# Exploring a minibinder against a DUF2203 family protein

The target, a DUF2203 family protein from Chloroflexota: METRYFSVEEANELLADIEPLMERLLERRTKVVESRQQIYQLLAAGNSDFGGPAASELAQDFMVIERLARKIRSHGCIIKDLNNGLVDFLSKRDGREIYLCWRYGEPRVEFFHELHMGFKGRQHI

The starting binder, 64 residues long: MKEKKKEKKIKKKIKEAFKEYKELIKKKKKKGKKKKKWKDLDEEDVIAYLLSVFAGGVPLKIFK

Predicted complex (target, then binder):
């Protein structure tokens, strides 16, 4: 089985492509969150066909989110948390697997954490 | 039109994800209290679950 590992340099080079995609993803996420009452009422109706303009707009928003997330992941990275825009890149450090960790808004990949830890356990490279 | 067909698939996925979420909540609320009505669900948690399903299937951790 062949597993791809990223160097810090490789991960940083990908940010030029990933950052704009994450920006658009988070913008659309914000739109969905802002409409949460309307969306919940639509879903909670329970007996509806889930039709009409509101349902179509919701479907389009989620379709965009899915497409953007898929594009980000196509670079080989993992989206860990949409609330904070966290992306991990599988890497190696001293013969062990680790994740290089980037949060949307950070200027570059400068942190890592062990596979079983998350954002709160990350350390400066 | 391909966009309309994709839209239908997405609508189905949204409905299925909402059903899955309701089943998860039912299983986690069995002890101590009788089952609450599904319409007492927290809307922010529902939206967060749906987003996690579409953004890549990130494991759902709705309850702490």
């Amino acid at each position: 089985m062949e597993t791809r590992y990223f160097s810090v340099e490789e991960a940083n080079e990908l940010l030029a492509d990933i950052e704009p995609l994450m920006e658009r993803l988070l913008e659309r996420r914000t739109k969905v969150v802002e409409s949460r009452q309307q969306i919940y009422q639509l879903l909670a109706a329970g007996n509806s066909d889930f039709g009409g303009p509101a349902a179509s707009e919701l479907a389009q928003d989620f379709m965009v989110i899915e497409r953007l997330a898929r594009k980000i992941r196509s670079h080989g990275c993992i989206i860990k948390d949409l609330n904070n825009g966290l992306v991990d890149f599988l890497s190696k450090r001293d013969g062990r697997e680790i994740y290089l960790c980037w949060r949307y808004g950070e200027p570059r990949v400068e942190f890592f954490h062990e596979l079983h830890m998350g954002f709160k356990g990350r350390q400066h490279i | 039109m391909k966009e309309k067909k994709k839209e239908k698939k997405i609508k189905k996925k949204i409905k299925e994800a909402f059903k899955e979420y309701k089943e998860l909540i039912k299983k986690k609320k069995k002890k101590g209290k009788k089952k609450k009505k599904w319409k007492d669900l927290d809307e922010e948690d529902v939206i967060a679950y749906l987003l996690s399903v579409f953004a890549g299937g990130v494991p759902l951790k709705i309850f702490k």

The site is largely helical. The target's Val33, Ile39, Tyr40, Leu43, Leu58, Ala59, Phe62 and Met63 form a hydrophobic surface, accompanied by its charged Arg29, Arg36, Glu66 and Arg73. The binder meets this surface with two helices.

All structures and outcomes here come from computer prediction rather than measurement, and real binding may differ. Each variant makes replacements in the best design so far and is compared with it.

## 1. What follows from changing glutamate 7 to alanine, isoleucine 10 to arginine, lysine 39 to tyrosine and glutamate 43 to histidine?

Prediction: The modelled interface deteriorates severely, and the starting design stays. The variant cannot be placed reliably. Originally, Glu7 hydrogen-bonds to target Ser56, Ile10 touches target Ala59 and Met63, Glu43 meets target Gln37 and Tyr40, and Lys39 has no stable partner. Putting a charge at hydrophobic position 10 may hurt, but no replacement is isolated.

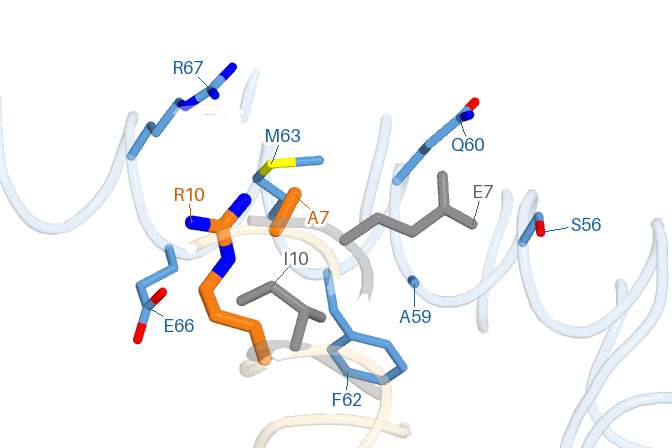
Isoleucine 10 to arginine and glutamate 7 to alanine, overlaid on the earlier pose near target Ser56, Ala59 and Met63, with old side chains gray, new ones orange and target residues blue. Here and below, any dashes link polar atoms that lie close in one sampled model; some don't hold up in repeat predictions, and the text doesn't count them.

## 2. How does lysine 15 to arginine fare?

Prediction: It is predicted to be neutral and is not kept. This first-helix position rests against target Phe50 either way, and arginine also reaches target Asn47 without evident benefit.

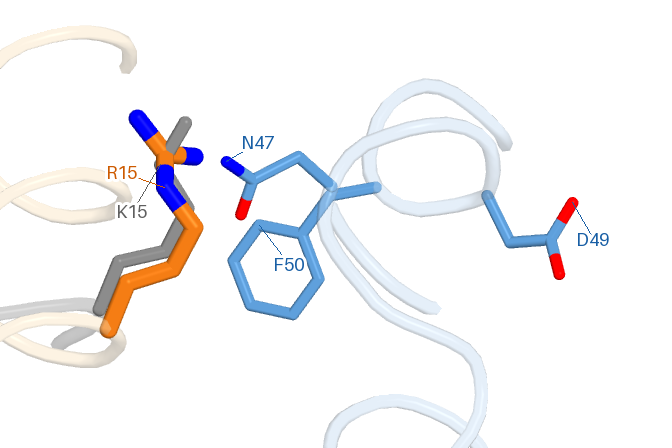
Lysine 15 to arginine, beside target Asn47 and Phe50.

## 3. What about glutamate 3 to tyrosine, lysine 15 to leucine, leucine 41 to arginine and phenylalanine 54 to threonine?

Prediction: Modelled binding is about the same, so the starting design remains. Tyr3 contacts target Met63 more fully, and Leu15 still meets target Phe50. However, Arg41 lets go of target Tyr40, and Thr54 retains target Phe62 but not Glu66. Salt bridges to target Arg36 and Glu66 also disappear. Gains and losses may cancel.

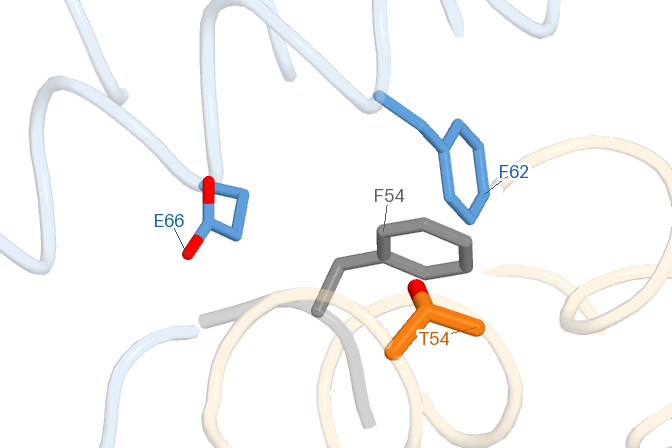
Phenylalanine 54 to threonine, beside target Phe62 and Glu66.

## 4. What does lysine 11 to leucine do?

Prediction: The replacement is predicted to be neutral and is set aside. On the first helix, leucine preserves contact with target Phe50, Ala55 and Ala59 but gives up a hydrogen bond to target Ser56. A better hydrophobic match may offset that loss.

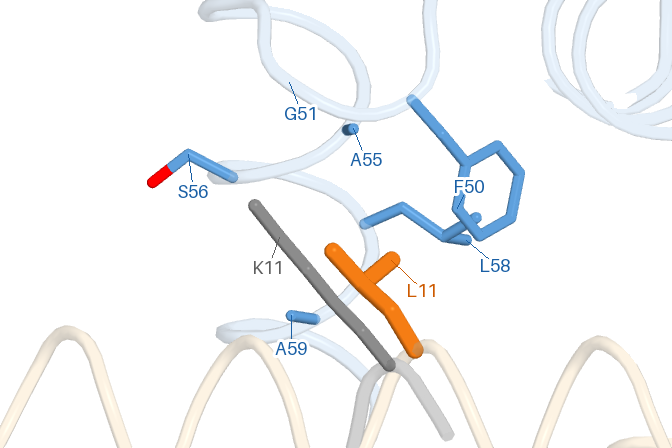
Lysine 11 to leucine, near target Phe50, Ala55, Ser56 and Ala59.

## 5. What is the effect of isoleucine 10 to valine?

Prediction: Expected binding hardly changes, and isoleucine stays. Both branched side chains reach target Ala59 and Met63, suggesting that isoleucine's extra carbon is dispensable.

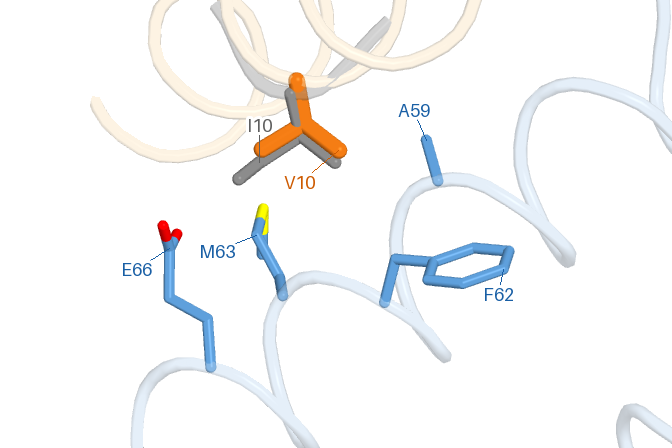
Isoleucine 10 to valine, near target Ala59 and Met63.

## 6. How does glycine 57 to isoleucine fare?

Prediction: It is predicted to boost binding, and the variant becomes the best design so far. Glycine, in the loop after the second helix, makes no lasting target contact. Isoleucine lies against the target's strand residues Ile79, Lys80 and Asp81, and the adjoining Leu82. It probably helps by extending the interface onto surface that glycine cannot cover.

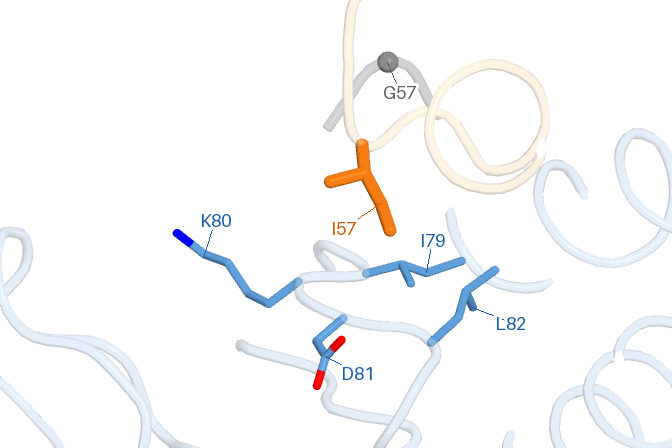
Glycine 57 to isoleucine, with target Ile79, Lys80, Asp81 and Leu82.

## 7. With Ile57 in the binder, what does lysine 15 to arginine do?

Prediction: The predicted effect is neutral, so lysine remains. Arginine maintains contact with target Phe50 but lacks lysine's hydrogen bond to the backbone of target Ser48, which apparently matters little.

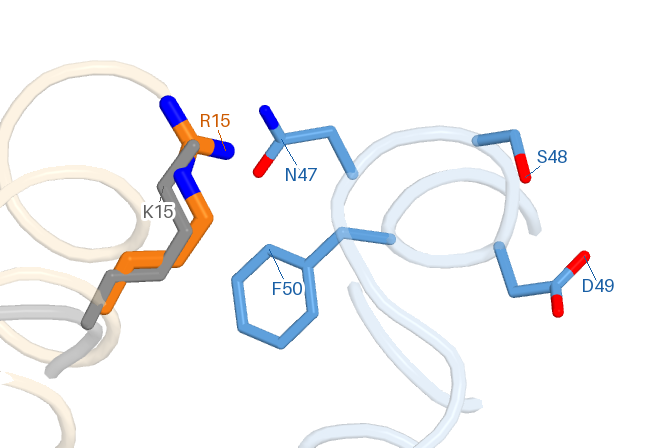
Lysine 15 to arginine, near target Ser48 and Phe50.

## 8. What follows from glutamate 3 to leucine, lysine 11 to leucine, isoleucine 14 to leucine and isoleucine 47 to valine?

Prediction: This variant is predicted to bind more tightly, and all four replacements are carried forward. Where Glu3 only grazes target Gln60 and Met63, Leu3 settles against target Ala55 and Ser56. On the first helix, Leu11 covers target Ala55, Leu58 and Ala59, and Leu14 retains target Leu58 and Phe62; both positions leave target Phe50. On the second helix, Val47 adds target Val32 to contacts with Val33, Arg36 and Ile39.

A better hydrophobic fit plausibly outweighs the lost salt bridge between binder Glu44 and target Arg36. No single replacement can be credited, and Leu11 alone is neutral in the starting design.

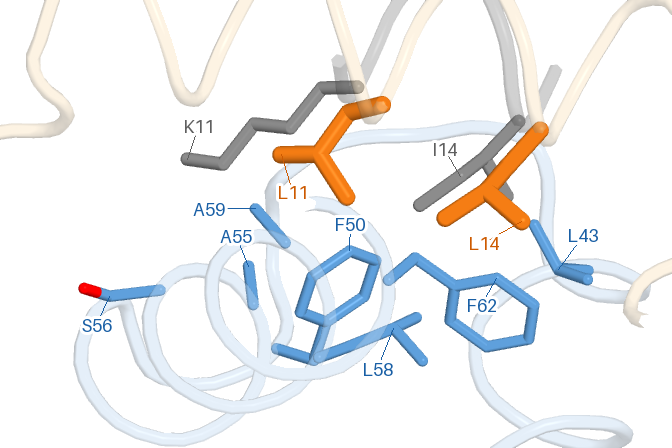
Lysine 11 to leucine and isoleucine 14 to leucine, near target Ala55, Leu58, Ala59 and Phe62.

## 9. What is the effect of lysine 13 to arginine?

Prediction: The modelled interface holds steady, and lysine is retained. Either residue forms a salt bridge from the first helix to target Glu66. Arginine also approaches the like-charged target Arg70, which may cancel any advantage.

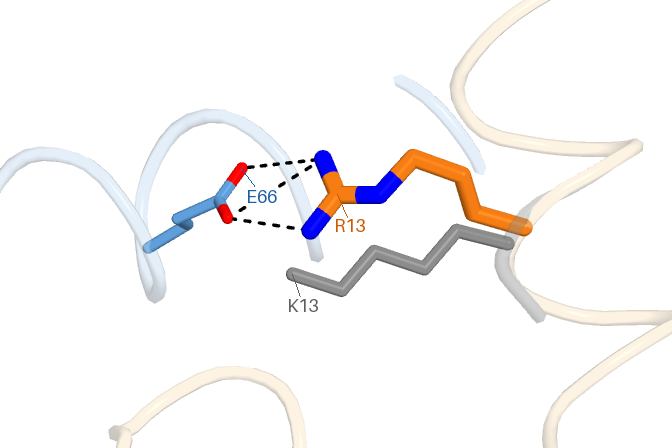
Lysine 13 to arginine, beside target Glu66.

## 10. What about tryptophan 38 to histidine?

Prediction: It is predicted to be neutral and is not adopted. This loop tryptophan only brushes target Tyr40, and histidine has no consistent partner, so little seems to be lost.

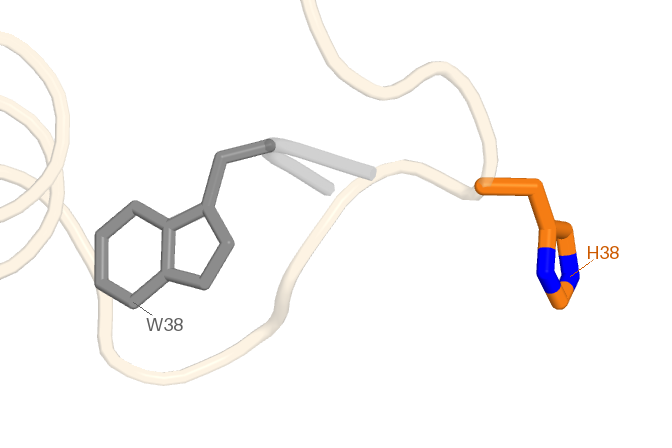
Tryptophan 38 to histidine, with the old binder overlaid on the new pose and no target residue near enough to draw.

## 11. And tryptophan 38 to lysine?

Prediction: Computed binding stays level, and tryptophan remains. Lysine also makes no stable target contact, suggesting that this position is peripheral.

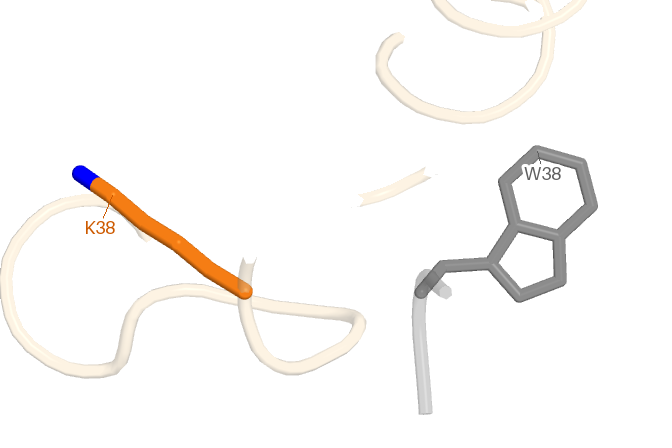
Tryptophan 38 to lysine, with the old binder overlaid on the new pose and no target residue in range.

## 12. In the current design, how does lysine 15 to arginine fare?

Prediction: Once more it is predicted to be neutral and is left out. Lysine now merely skims target Leu43, and arginine adds only a glancing contact with target Asn47.

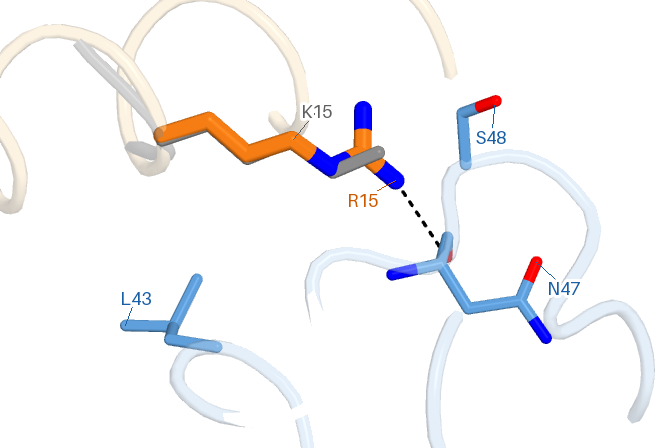
Lysine 15 to arginine, near target Leu43, Asn47 and Ser48.

## 13. What does leucine 51 to isoleucine do?

Prediction: The variant is expected to bind about as tightly, so leucine stays. From the second helix, both isomers touch target Arg29, Val32, Phe62 and Ile65. This patch seems to accept either branching pattern.

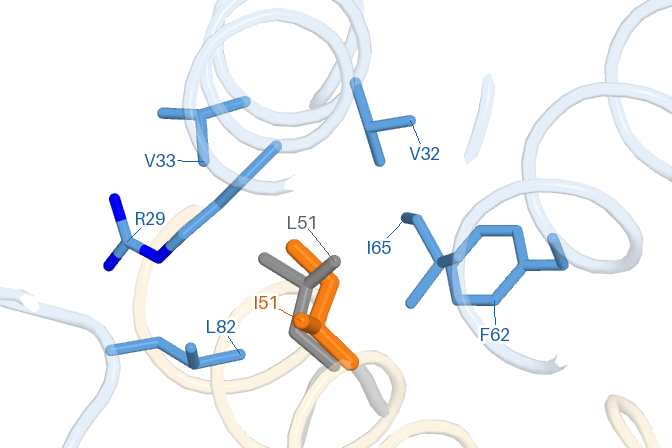
Leucine 51 to isoleucine, among target Arg29, Val32, Phe62 and Ile65.

## 14. What is the effect of alanine 55 to valine?

Prediction: The replacement is predicted to be neutral and is not kept. Valine preserves this second-helix position's backbone hydrogen bond to target Arg73 and its contact with target Leu82, while adding target Ala69 and Ile79. The contacts do not explain why that brings no gain.

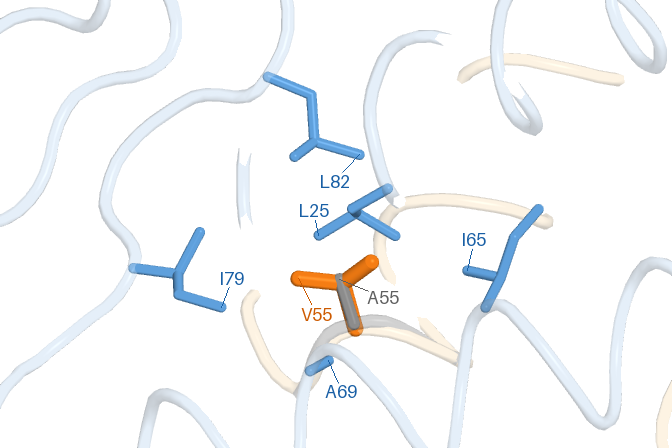
Alanine 55 to valine, near target Ala69, Ile79 and Leu82.

## 15. What about glutamate 7 to lysine, glutamate 43 to leucine, leucine 51 to tyrosine and phenylalanine 54 to tyrosine?

Prediction: Together they are predicted to diminish binding greatly, and none is kept. Lys7 loses the hydrogen bond to target Gln60, while Leu43 adds contact with target Arg36. Tyr51 trades target Val32 and Phe62 for Leu82. Tyr54 hydrogen-bonds to target Glu66, which loses its salt bridge to binder Lys13. Bulky, polar-tipped rings may suit this hydrophobic patch poorly, though this variant cannot separate the causes.

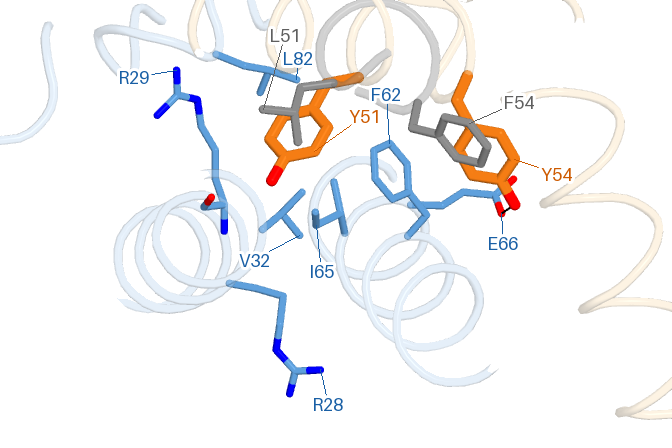
Leucine 51 to tyrosine and phenylalanine 54 to tyrosine, near target Arg29, Phe62, Ile65 and Glu66.

## 16. How does phenylalanine 54 to tryptophan fare?

Prediction: The variant is predicted to bind more weakly, so phenylalanine stays. Both rings contact target Phe62 and Glu66, but binder Lys13 loses its salt bridge and binder Leu41 leaves target Tyr40. The larger ring may disturb how the binder sits.

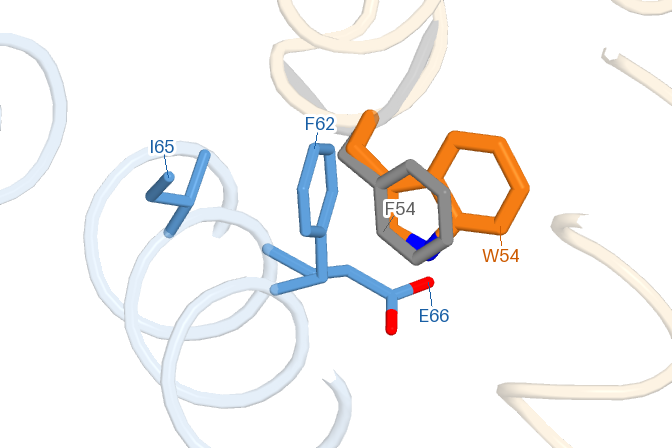
Phenylalanine 54 to tryptophan, beside target Phe62, Ile65 and Glu66.

## 17. What does phenylalanine 54 to tyrosine do alone?

Prediction: It is predicted to be strongly deleterious and is discarded. Tyrosine still touches target Phe62 and Glu66, while binder Lys13 again loses its salt bridge. That bridge also vanishes in neutral variant 3, so the contacts do not fully explain the drop. The added hydroxyl may be hard to accommodate, and could account for much of variant 15's outcome.

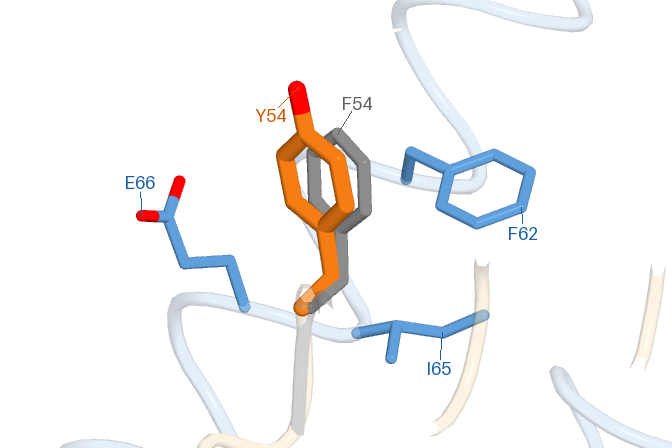
Phenylalanine 54 to tyrosine, beside target Phe62, Ile65 and Glu66.

## Which design is best overall?

Variant 8 is predicted to bind more tightly than the start, from which it differs by Leu3, Leu11, Leu14, Val47 and Ile57.

Its sequence: MKLKKKEKKILKKLKEAFKEYKELIKKKKKKGKKKKKWKDLDEEDVVAYLLSVFAGIVPLKIFK

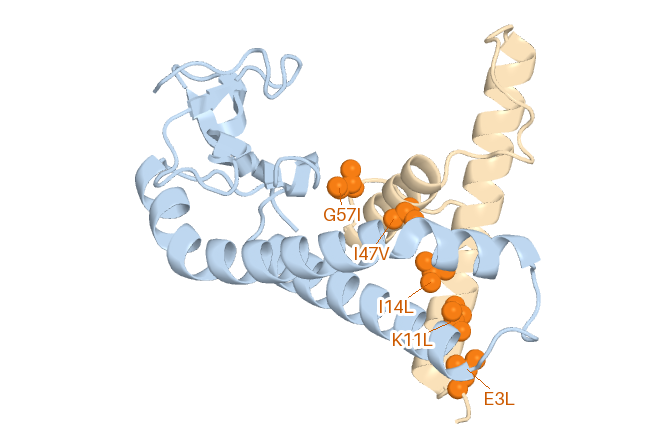
The final complex, with the target pale blue, the binder pale orange and the replaced side chains as orange spheres.

## What does this target want from a binder?

The predictions favor broad hydrophobic coverage. Aliphatic side chains at binder positions 10, 11 and 14 cover target Ala55, Leu58, Ala59, Phe62 and Met63, while those at 47, 50 and 51 cover target Val32, Val33, Ile39, Phe62 and Ile65. Binder Phe18, Leu41 and Val46 gather around target Tyr40. Isoleucine at binder position 57, reaching the target's strand, is the only isolated gain; Leu3, Leu11, Leu14 and Val47 help as a group.

Polar contacts complete the modelled interface: binder Glu7 with target Ser56 and Gln60, binder Lys13 with target Glu66, and the backbone of binder Ala55 with target Arg73. The replacements tried at binder positions 15 and 38 matter little.

At binder position 54, the predictions favor keeping phenylalanine and avoiding tryptophan and especially tyrosine. Arginine at 10, tyrosine at 51 and replacing Glu7 or Glu43 also warrant caution, although that evidence comes only from combined replacements.